# Side-chain replacements in a minibinder against a Pseudomonas PPC domain-containing protein

The target was a PPC domain-containing protein from Pseudomonas.

Target sequence: MNAHFAERSGVRTFIHGGPSLTPRLLDLEVPGGEEIRIVLPLGSNVGASLLKVLEGRRFASAVGRIVCGNAAYLSYHRMISTNKPERPYDYGQPVILDGHVTFISGAITVGRDAQGAPLLHGHAGFLDSDGEQHGGHLVLDTLIVGNEPMTISLCLFNHVAYQVQPDAETHFNLLHPVFQEVS

Starting binder sequence: RIYLFPLFDDVSLYVFEDEDTDTYSATLDDDDETSSLTVVKDNDDELFVFFPDDFLFFKINGGGDSFLEYVKKLPNGTYRIIRSNNLDPDEIR

Predicted complex (target, then binder):
Amino acid sequence: MNAHFAERSGVRTFIHGGPSLTPRLLDLEVPGGEEIRIVLPLGSNVGASLLKVLEGRRFASAVGRIVCGNAAYLSYHRMISTNKPERPYDYGQPVILDGHVTFISGAITVGRDAQGAPLLHGHAGFLDSDGEQHGGHLVLDTLIVGNEPMTISLCLFNHVAYQVQPDAETHFNLLHPVFQEVS
Amino acid sequence: RIYLFPLFDDVSLYVFEDEDTDTYSATLDDDDETSSLTVVKDNDDELFVFFPDDFLFFKINGGGDSFLEYVKKLPNGTYRIIRSNNLDPDEIR
């Protein structure tokens, strides 16, 4: 067996480089926050525009989705296998789509980096101009709105922060939701 | 092949793999209700499952590495956040 795989309940599962952490699933319930809907005009840089809309608002984190629109340009990353025991999957080179891109679905998380600045993470599926299907870690600051305005729905939270933290199991720096009490 | 991922309460995610055709489908089961989910497969080792009307997604790499981010607005106006960096499947056929 490859050192990165093990059998669990008859299923071969992937084993990251770090120890297996418990609980395997985080389950939180938090008060709702401000819900906003953002319409970005043709040619907008989505990442830069989102950060500008969020500037001056009070929030700890946000989640969102791409409701509609298309792209003229974007890049995304795929995860590819490595031979490194500490990091058996890692990001490959970015894939660039230059042309008409239609979104199937997109999810956005707005967290904060170690300095407290907003940090955007995106995951999406889309069709390129030839109709071929793609999916991966969308690089939002490369996403350019195409010939239809892009609508993004966001929910801003004050009682949960998504903070970049090292993850002991995966050895990636990941956004972790952390509950925040309001005084 | 069938991957079963219990999420919360009586809610489970099923991912169905047809290895002969390299195709996938997914459902979200909540007691007596089953909803079909949007599945996006890149030609590489990643599969993305998107939850309609909710804010997040589920990702499987080849070999069963699973990442979940799921945020659902509840009827009382609060939000339930379900997250895992590596969610292990239960029984698979």
């Amino acid at each position: 067996m490859n050192a990165h795989f093990a059998e669990r309940s008859g299923v071969r599962t992937f084993i990251h480089g770090g120890p297996s952490l418990t609980p395997r699933l985080l389950d939180l319930e938090v008060p709702g926050g401000e819900e906003i809907r953002i319409v970005l005009p043709l040619g907008s840089n989505v990442g830069a525009s989102l950060l500008k809309v969020l500037e001056g608002r009070r929030f700890a984190s946000a989640v969102g989705r791409i409701v509609c629109g298309n792209a003229a340009y974007l890049s995304y990353h795929r995860m590819i296998s490595t031979n490194k025991p500490e990091r058996p999957y890692d990001y490959g080179q970015p894939v660039i789509l230059d042309g008409h891109v239609t979104f199937i679905s997109g999810a956005i998380t707005v967290g904060r980096d170690a300095q407290g600045a907003p940090l955007l993470h995106g995951h999406a599926g889309f069709l390129d101009s030839d109709g071929e299907q793609h999916g991966g870690h969308l690089v939002l600051d490369t996403l350019i709105v195409g010939n239809e305005p892009m609508t993004i729905s966001l929910c801003l939270f004050n009682h949960v922060a998504y903070q970049v933290q090292p993850d002991a199991e995966t050895h990636f720096n990941l956004l972790h939701p952390v509950f925040q009490e309001v005084s | 092949r069938i991957y079963l991922f219990p999420l919360f309460d009586d809610v489970s995610l099923y991912v169905f793999e047809d290895e002969d055709t390299d195709t996938y489908s997914a459902t979200l089961d909540d007691d007596d209700e089953t909803s079909s989910l949007t599945v996006v497969k890149d030609n590489d080792d990643e599969l993305f499952v998107f939850f309609p009307d909710d804010f997040l997604f589920f990702k499987i790499n080849g070999g069963g590495d699973s990442f979940l981010e799921y945020v659902k607005k509840l009827p009382n106006g609060t939000y339930r956040i379900i997250r895992s960096n590596n969610l292990d499947p239960d029984e698979i056929r």

All structures and binding effects described here were predicted by computation, and none was measured in a laboratory.

## Variant 1

D44→E + E69→K in the starting binder reduced predicted binding. Binder loop residue D44 had formed a salt bridge with target R78, which the longer glutamate did not keep despite its identical charge. Binder position 69 only grazed the target with either side chain. The lost bridge or the charge reversal may have been responsible.

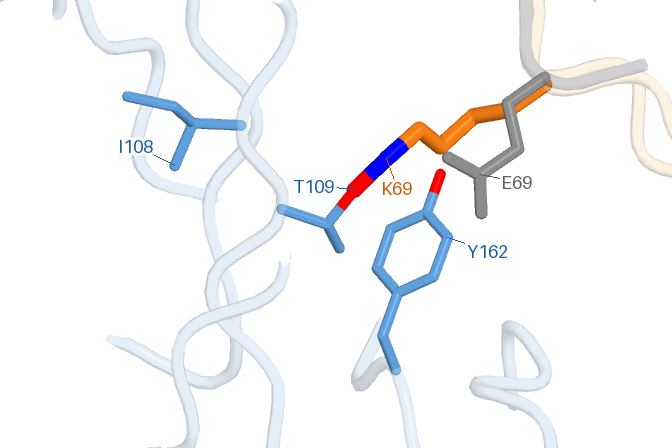
E69→K near target I108, T109 and Y162, with the old side chain gray, the new one orange and target residues blue. Here and below, any dashes link polar atoms that lie close in one sampled model; the text goes by what most predictions agree on, which may be fewer bonds.

## Variant 2

The predicted effect of Y3→F + V49→F + T78→N was negative. Binder N78 preserved threonine's hydrogen bond to target E29, F3 reached target R8 and S9, and position 49 made no lasting contact. However, the binder shifted and lost its links to target Q133 and its salt bridge with target R78, which may have outweighed the gains.

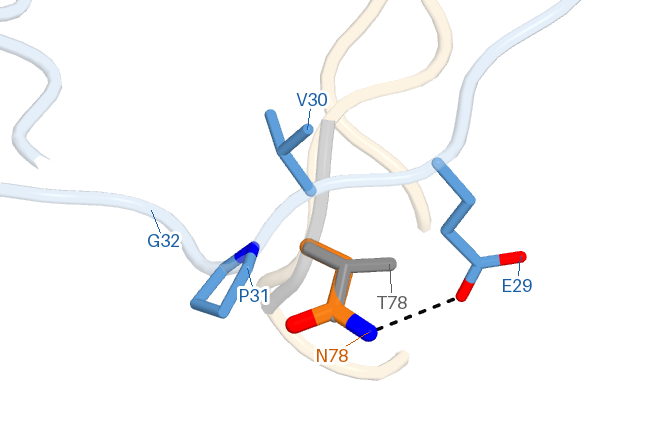
T78→N beside target E29, V30 and P31.

## Variant 3

D42→T + D65→I + T78→N + N86→F improved predicted binding, and this variant became the current lead. Binder loop residue F86 lay against target F14, H16 and R24, keeping the backbone hydrogen bond to R24. Binder T42 gave up aspartate's polar bonds, I65 lost touch with the target, and N78 behaved like threonine. The new aromatic packing plausibly helped, although no replacement was tested alone.

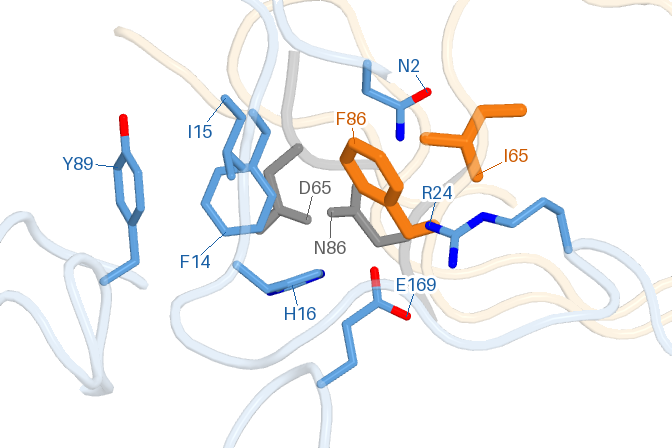
N86→F + D65→I with target F14, H16, R24 and E169.

## Variant 4

With L74→I + L87→M, predicted binding was essentially unchanged, and the current lead stayed. Binder I74 met target E29 as leucine had, while loop position 87 remained at the fringe near target L25. Both replacements conserved hydrophobic character.

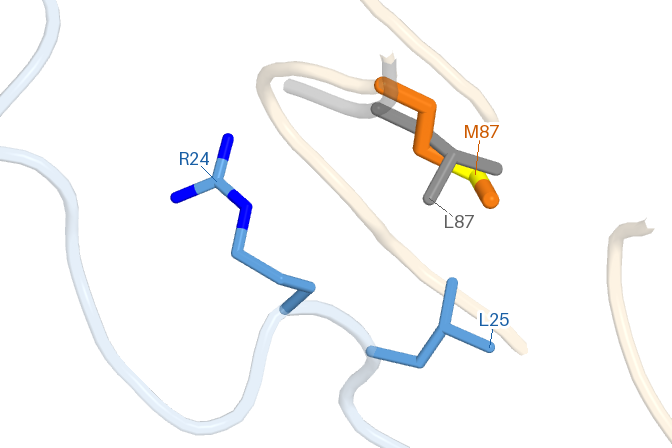
L87→M near target R24 and L25.

## Variant 5

T42→N + F51→S had a positive predicted effect, and both replacements were carried forward. Binder N42 rested against target G135, like threonine before it. Binder F51 had lacked a steady partner, and serine only brushed target R65. These contacts did not explain the gain.

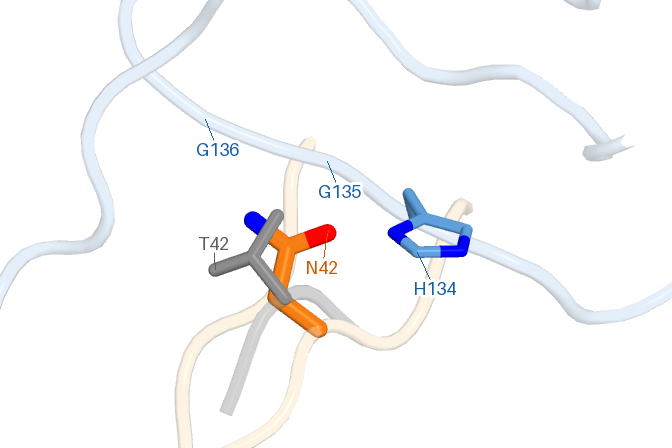
T42→N beside target H134, G135 and G136.

## Variant 6

N43→D + F50→D + R83→P sharply reduced predicted binding. The ring of binder F50 had covered target S105, G106, A107, H123 and A124. Aspartate reached only the first two and probably paid a price for burying its charge. Proline, lacking an amide hydrogen, broke the backbone pairing of binder position 83 with target L26. Binder position 43 stayed marginal, and the whole binder shifted.

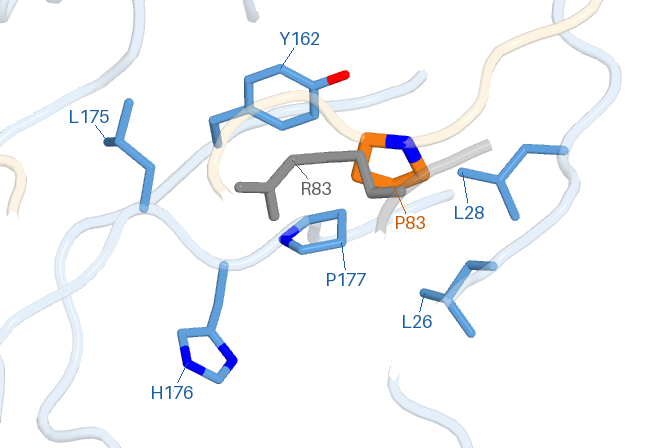
R83→P among target L26, L28, Y162 and P177.

## Variant 7

For F50→Y + E69→L + F86→G, the predicted effect was strongly negative. Binder Y50 gained a hydrogen bond to the backbone of target A124 but left G106 and A107, suggesting that the hydroxyl displaced the ring. Binder L69 could not make glutamate's hydrogen bonds to target T109 and Y162, and binder G86 kept only its backbone bond. Any of these losses could have contributed.

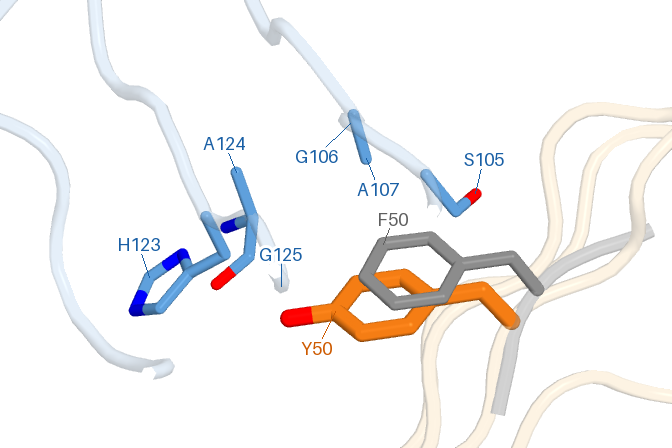
F50→Y against target S105, G106, A107, H123 and A124.

## Variant 8

F50→L + Y79→L left predicted binding greatly reduced. Binder L50 touched target S105 and G106 but fell short of A107, H123 and A124, so hydrophobicity alone apparently could not substitute for a broad ring. Binder L79 lost the hydrogen bond to target E35 while retaining backbone pairing with target V30 and contact with C155 and F157.

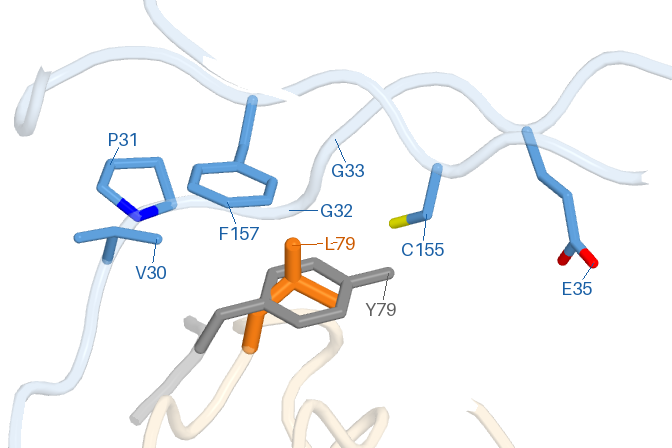
Y79→L near target V30, E35, C155 and F157.

## Variant 9

F48→Y + F50→V + G62→W produced a large reduction in predicted binding. Binder F48 and F50, neighbours on one face of a strand, had both contacted target H123 and A124, and neither successor did. Binder loop residue W62 found target F5, F14 and Y89, but this added surface seemingly could not compensate.

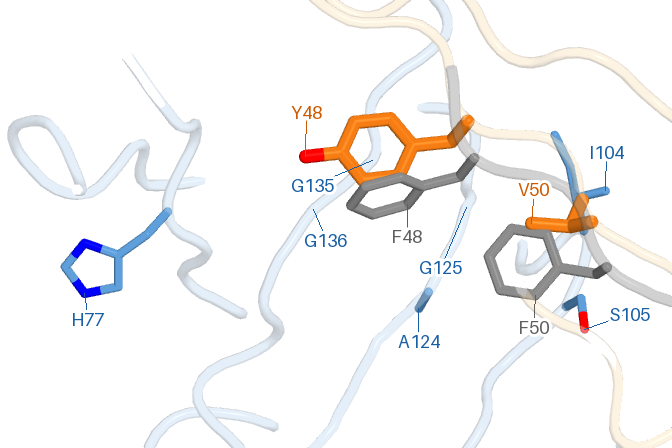
F50→V + F48→Y with target I104, S105, A124, G135 and G136.

## Variant 10

After F55→H + Y79→I + I81→L + I82→E, predicted binding was about the same, and the variant was not adopted. Binder H55 retained much of phenylalanine's footprint, including target V63, G64 and R65, and hydrogen-bonded to target E35. Binder I79 and L81 preserved their backbone pairing and nonpolar contact with target V30 and F157. Binder E82 put a like charge beside target D27, possibly masking a gain elsewhere.

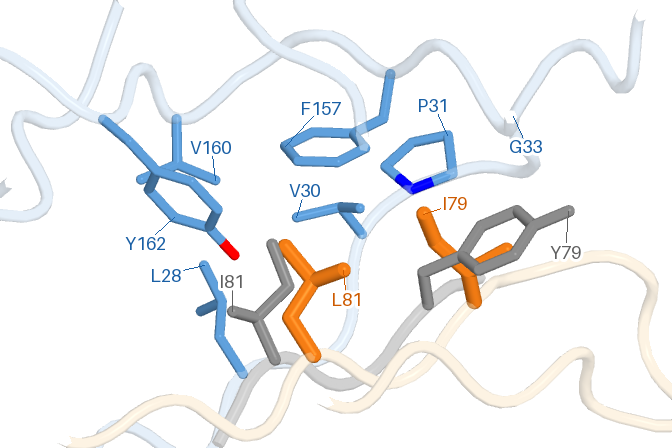
Y79→I + I81→L beside target L28, V30 and F157.

## Variant 11

N43→S + Y79→R + N85→L was roughly neutral for predicted binding, so the current lead stood. Binder R79 exchanged a hydrogen bond to target E35 for a salt bridge and still lay against target C155 and F157, apparently filling both of tyrosine's roles. Binder L85 kept contact with target L174 but lost the bond to D167. Binder position 43 had little contact to lose.

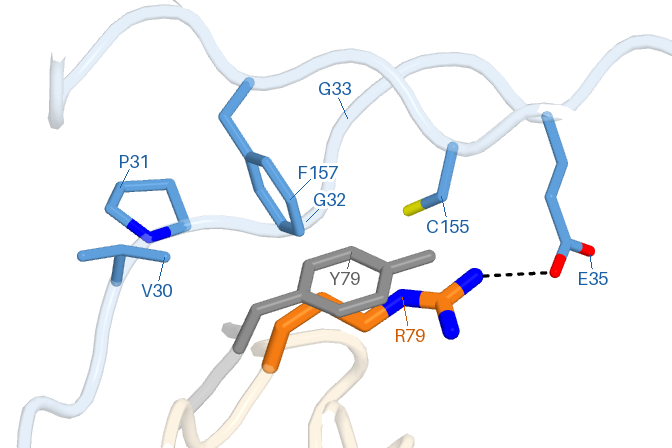
Y79→R with target E35, C155 and F157.

## Variant 12

L7→R + F8→V + E69→R + I82→F had a strongly negative predicted effect. Binder R69 kept a hydrogen bond to target T109 but lost the one to Y162. Binder V8 and F82 both met target L25, while binder R7 had no stable partner. These modest changes did not account for so large a drop, though the added positive charge may have mattered.

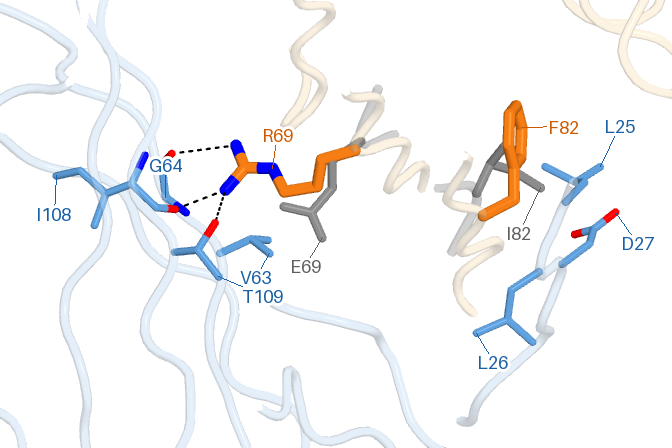
E69→R + I82→F near target L25, D27, V63 and T109.

## Variant 13

With V40→D + E46→D + R83→V, predicted binding was much reduced. Binder V40 had nestled against target I104, G125 and Q133, a patch probably ill suited to a charge, and aspartate withdrew almost entirely. The binder moved, and its K41 lost a backbone hydrogen bond to target Q133. Binder V83 still paired with target L26 but no longer bonded to L175, and binder position 46 remained peripheral.

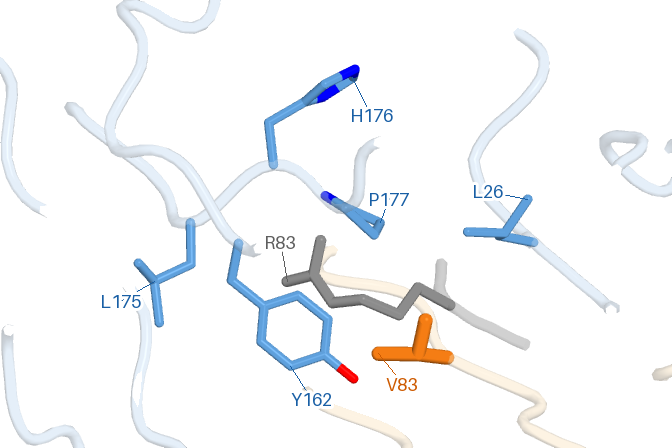
R83→V among target L26, Y162, L175 and P177.

## Variant 14

F50→M + S51→F reduced predicted binding severely. The flexible binder M50 reached target S105, A124 and G125 but missed G106, A107 and H123. Binder F51 gained a backbone hydrogen bond to target S105, yet it also reversed a replacement from variant 5, so the loss could not be assigned to methionine alone.

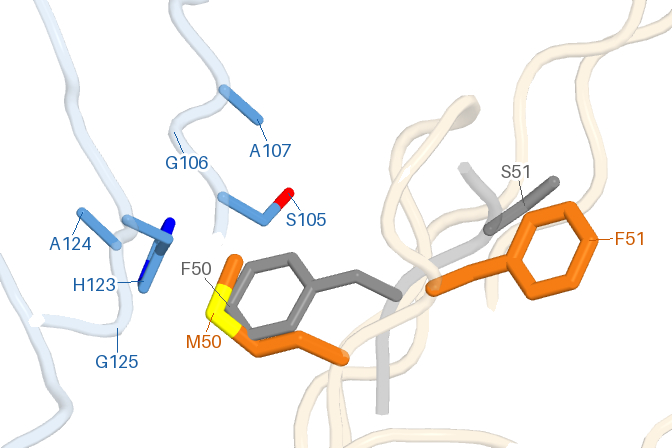
F50→M + S51→F against target S105, A107, H123 and A124.

## Variant 15

The predicted effect of F55→R + I92→V was large and negative. Binder F55 had reached from a loop across target V63 to R65 and S153 to C155. Arginine held none of these contacts, perhaps because it lacked the ring shared by phenylalanine and histidine and was repelled by target R65. Binder V92 also lost isoleucine's contacts with target S9 and V11, and the binder changed position.

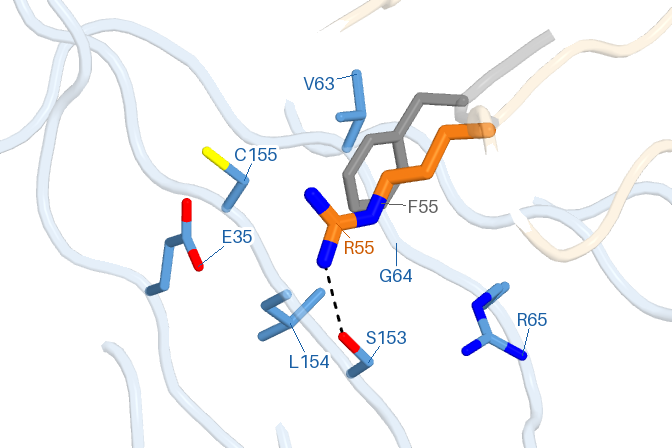
F55→R near target V63, R65, S153 and C155.

## Variant 16

F57→Y + K59→L + N85→Q reduced predicted binding. Binder Y57 still met target A107 and H123, binder L59 lost only faint contacts, and binder Q85 loosened from target D167 and L174. Losing the D167 bond had been tolerated in variant 11, so the accompanying departure of binder F48 from target H123 and A124 may have mattered more.

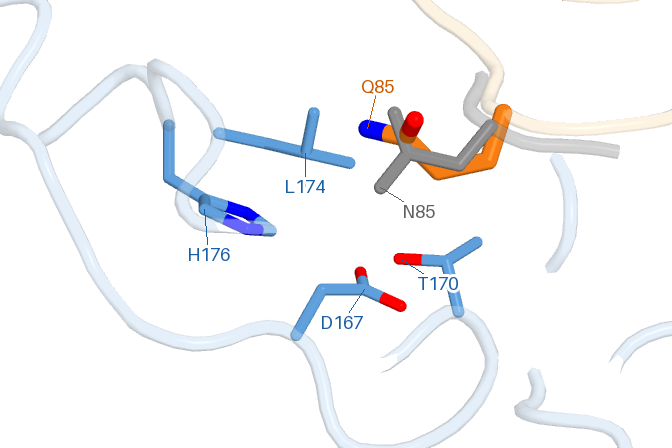
N85→Q beside target D167, L174 and H176.

## Variant 17

Y79→L + R83→Q + F86→M improved predicted binding, and all three replacements were kept. Binder L79 and Q83 maintained backbone pairing with target V30 and L26, while the hydrogen bond to the backbone of target L175 passed from binder R83 to N85. Binder M86 left target F14 and H16 and lay against R24 and E169. No single replacement could be credited, but the presence of L79 here suggested that F50→L had caused the loss in variant 8.

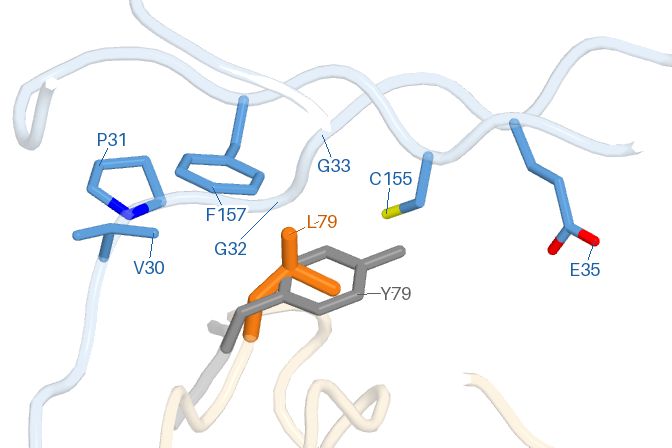
Y79→L with target V30, G32, C155 and F157.

## The final design

Variant 17 was the best overall, with a confidently modelled interface and predicted binding greatly improved over the start. It carried D42→N + F51→S + D65→I + T78→N + Y79→L + R83→Q + N86→M.

Final binder sequence: RIYLFPLFDDVSLYVFEDEDTDTYSATLDDDDETSSLTVVKNNDDELFVFSPDDFLFFKINGGGISFLEYVKKLPNGNLRIIQSNMLDPDEIR

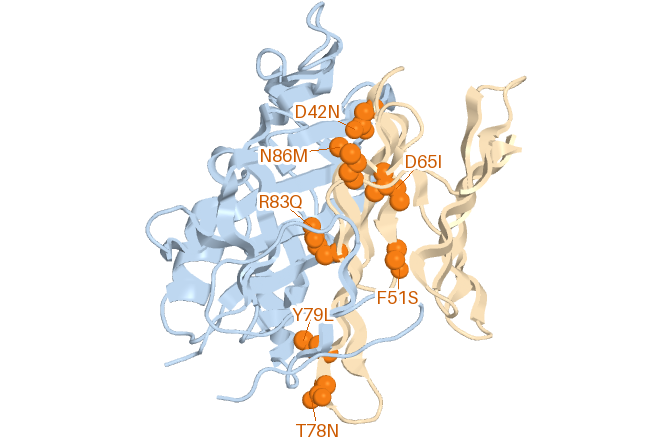
The final complex, with the target pale blue, the binder pale orange and side chains that differ from the start as orange spheres.

## What the predictions favored

The predictions favored a binder strand, around positions 77 to 84, hydrogen-bonded along the target backbone from R24 to G32. Its side chains could vary while that pairing survived. Binder position 79 accepted tyrosine, leucine, isoleucine or arginine, each reaching target C155 and F157. Binder position 81 accepted isoleucine or leucine, and position 83 arginine or glutamine.

The clearest preference was for phenylalanine at binder position 50, spread over the small target residues S105 to A107 and beside H123 and A124. Every variant with aspartate, tyrosine, leucine, valine or methionine there fared far worse, although each carried other replacements. On the binder, the favored designs also kept F48 and F57 nearby, a ring at 55, a nonpolar V40, and E69 within reach of target T109. Both improvements involving binder position 86 placed a large hydrophobic side chain against target R24.

As far as combined replacements could show, the binder changes to avoid were charges at 40, 50 or 55, added hydroxyls on the rings at 48, 50 and 57, loss of glutamate at 69, and proline within the pairing strand.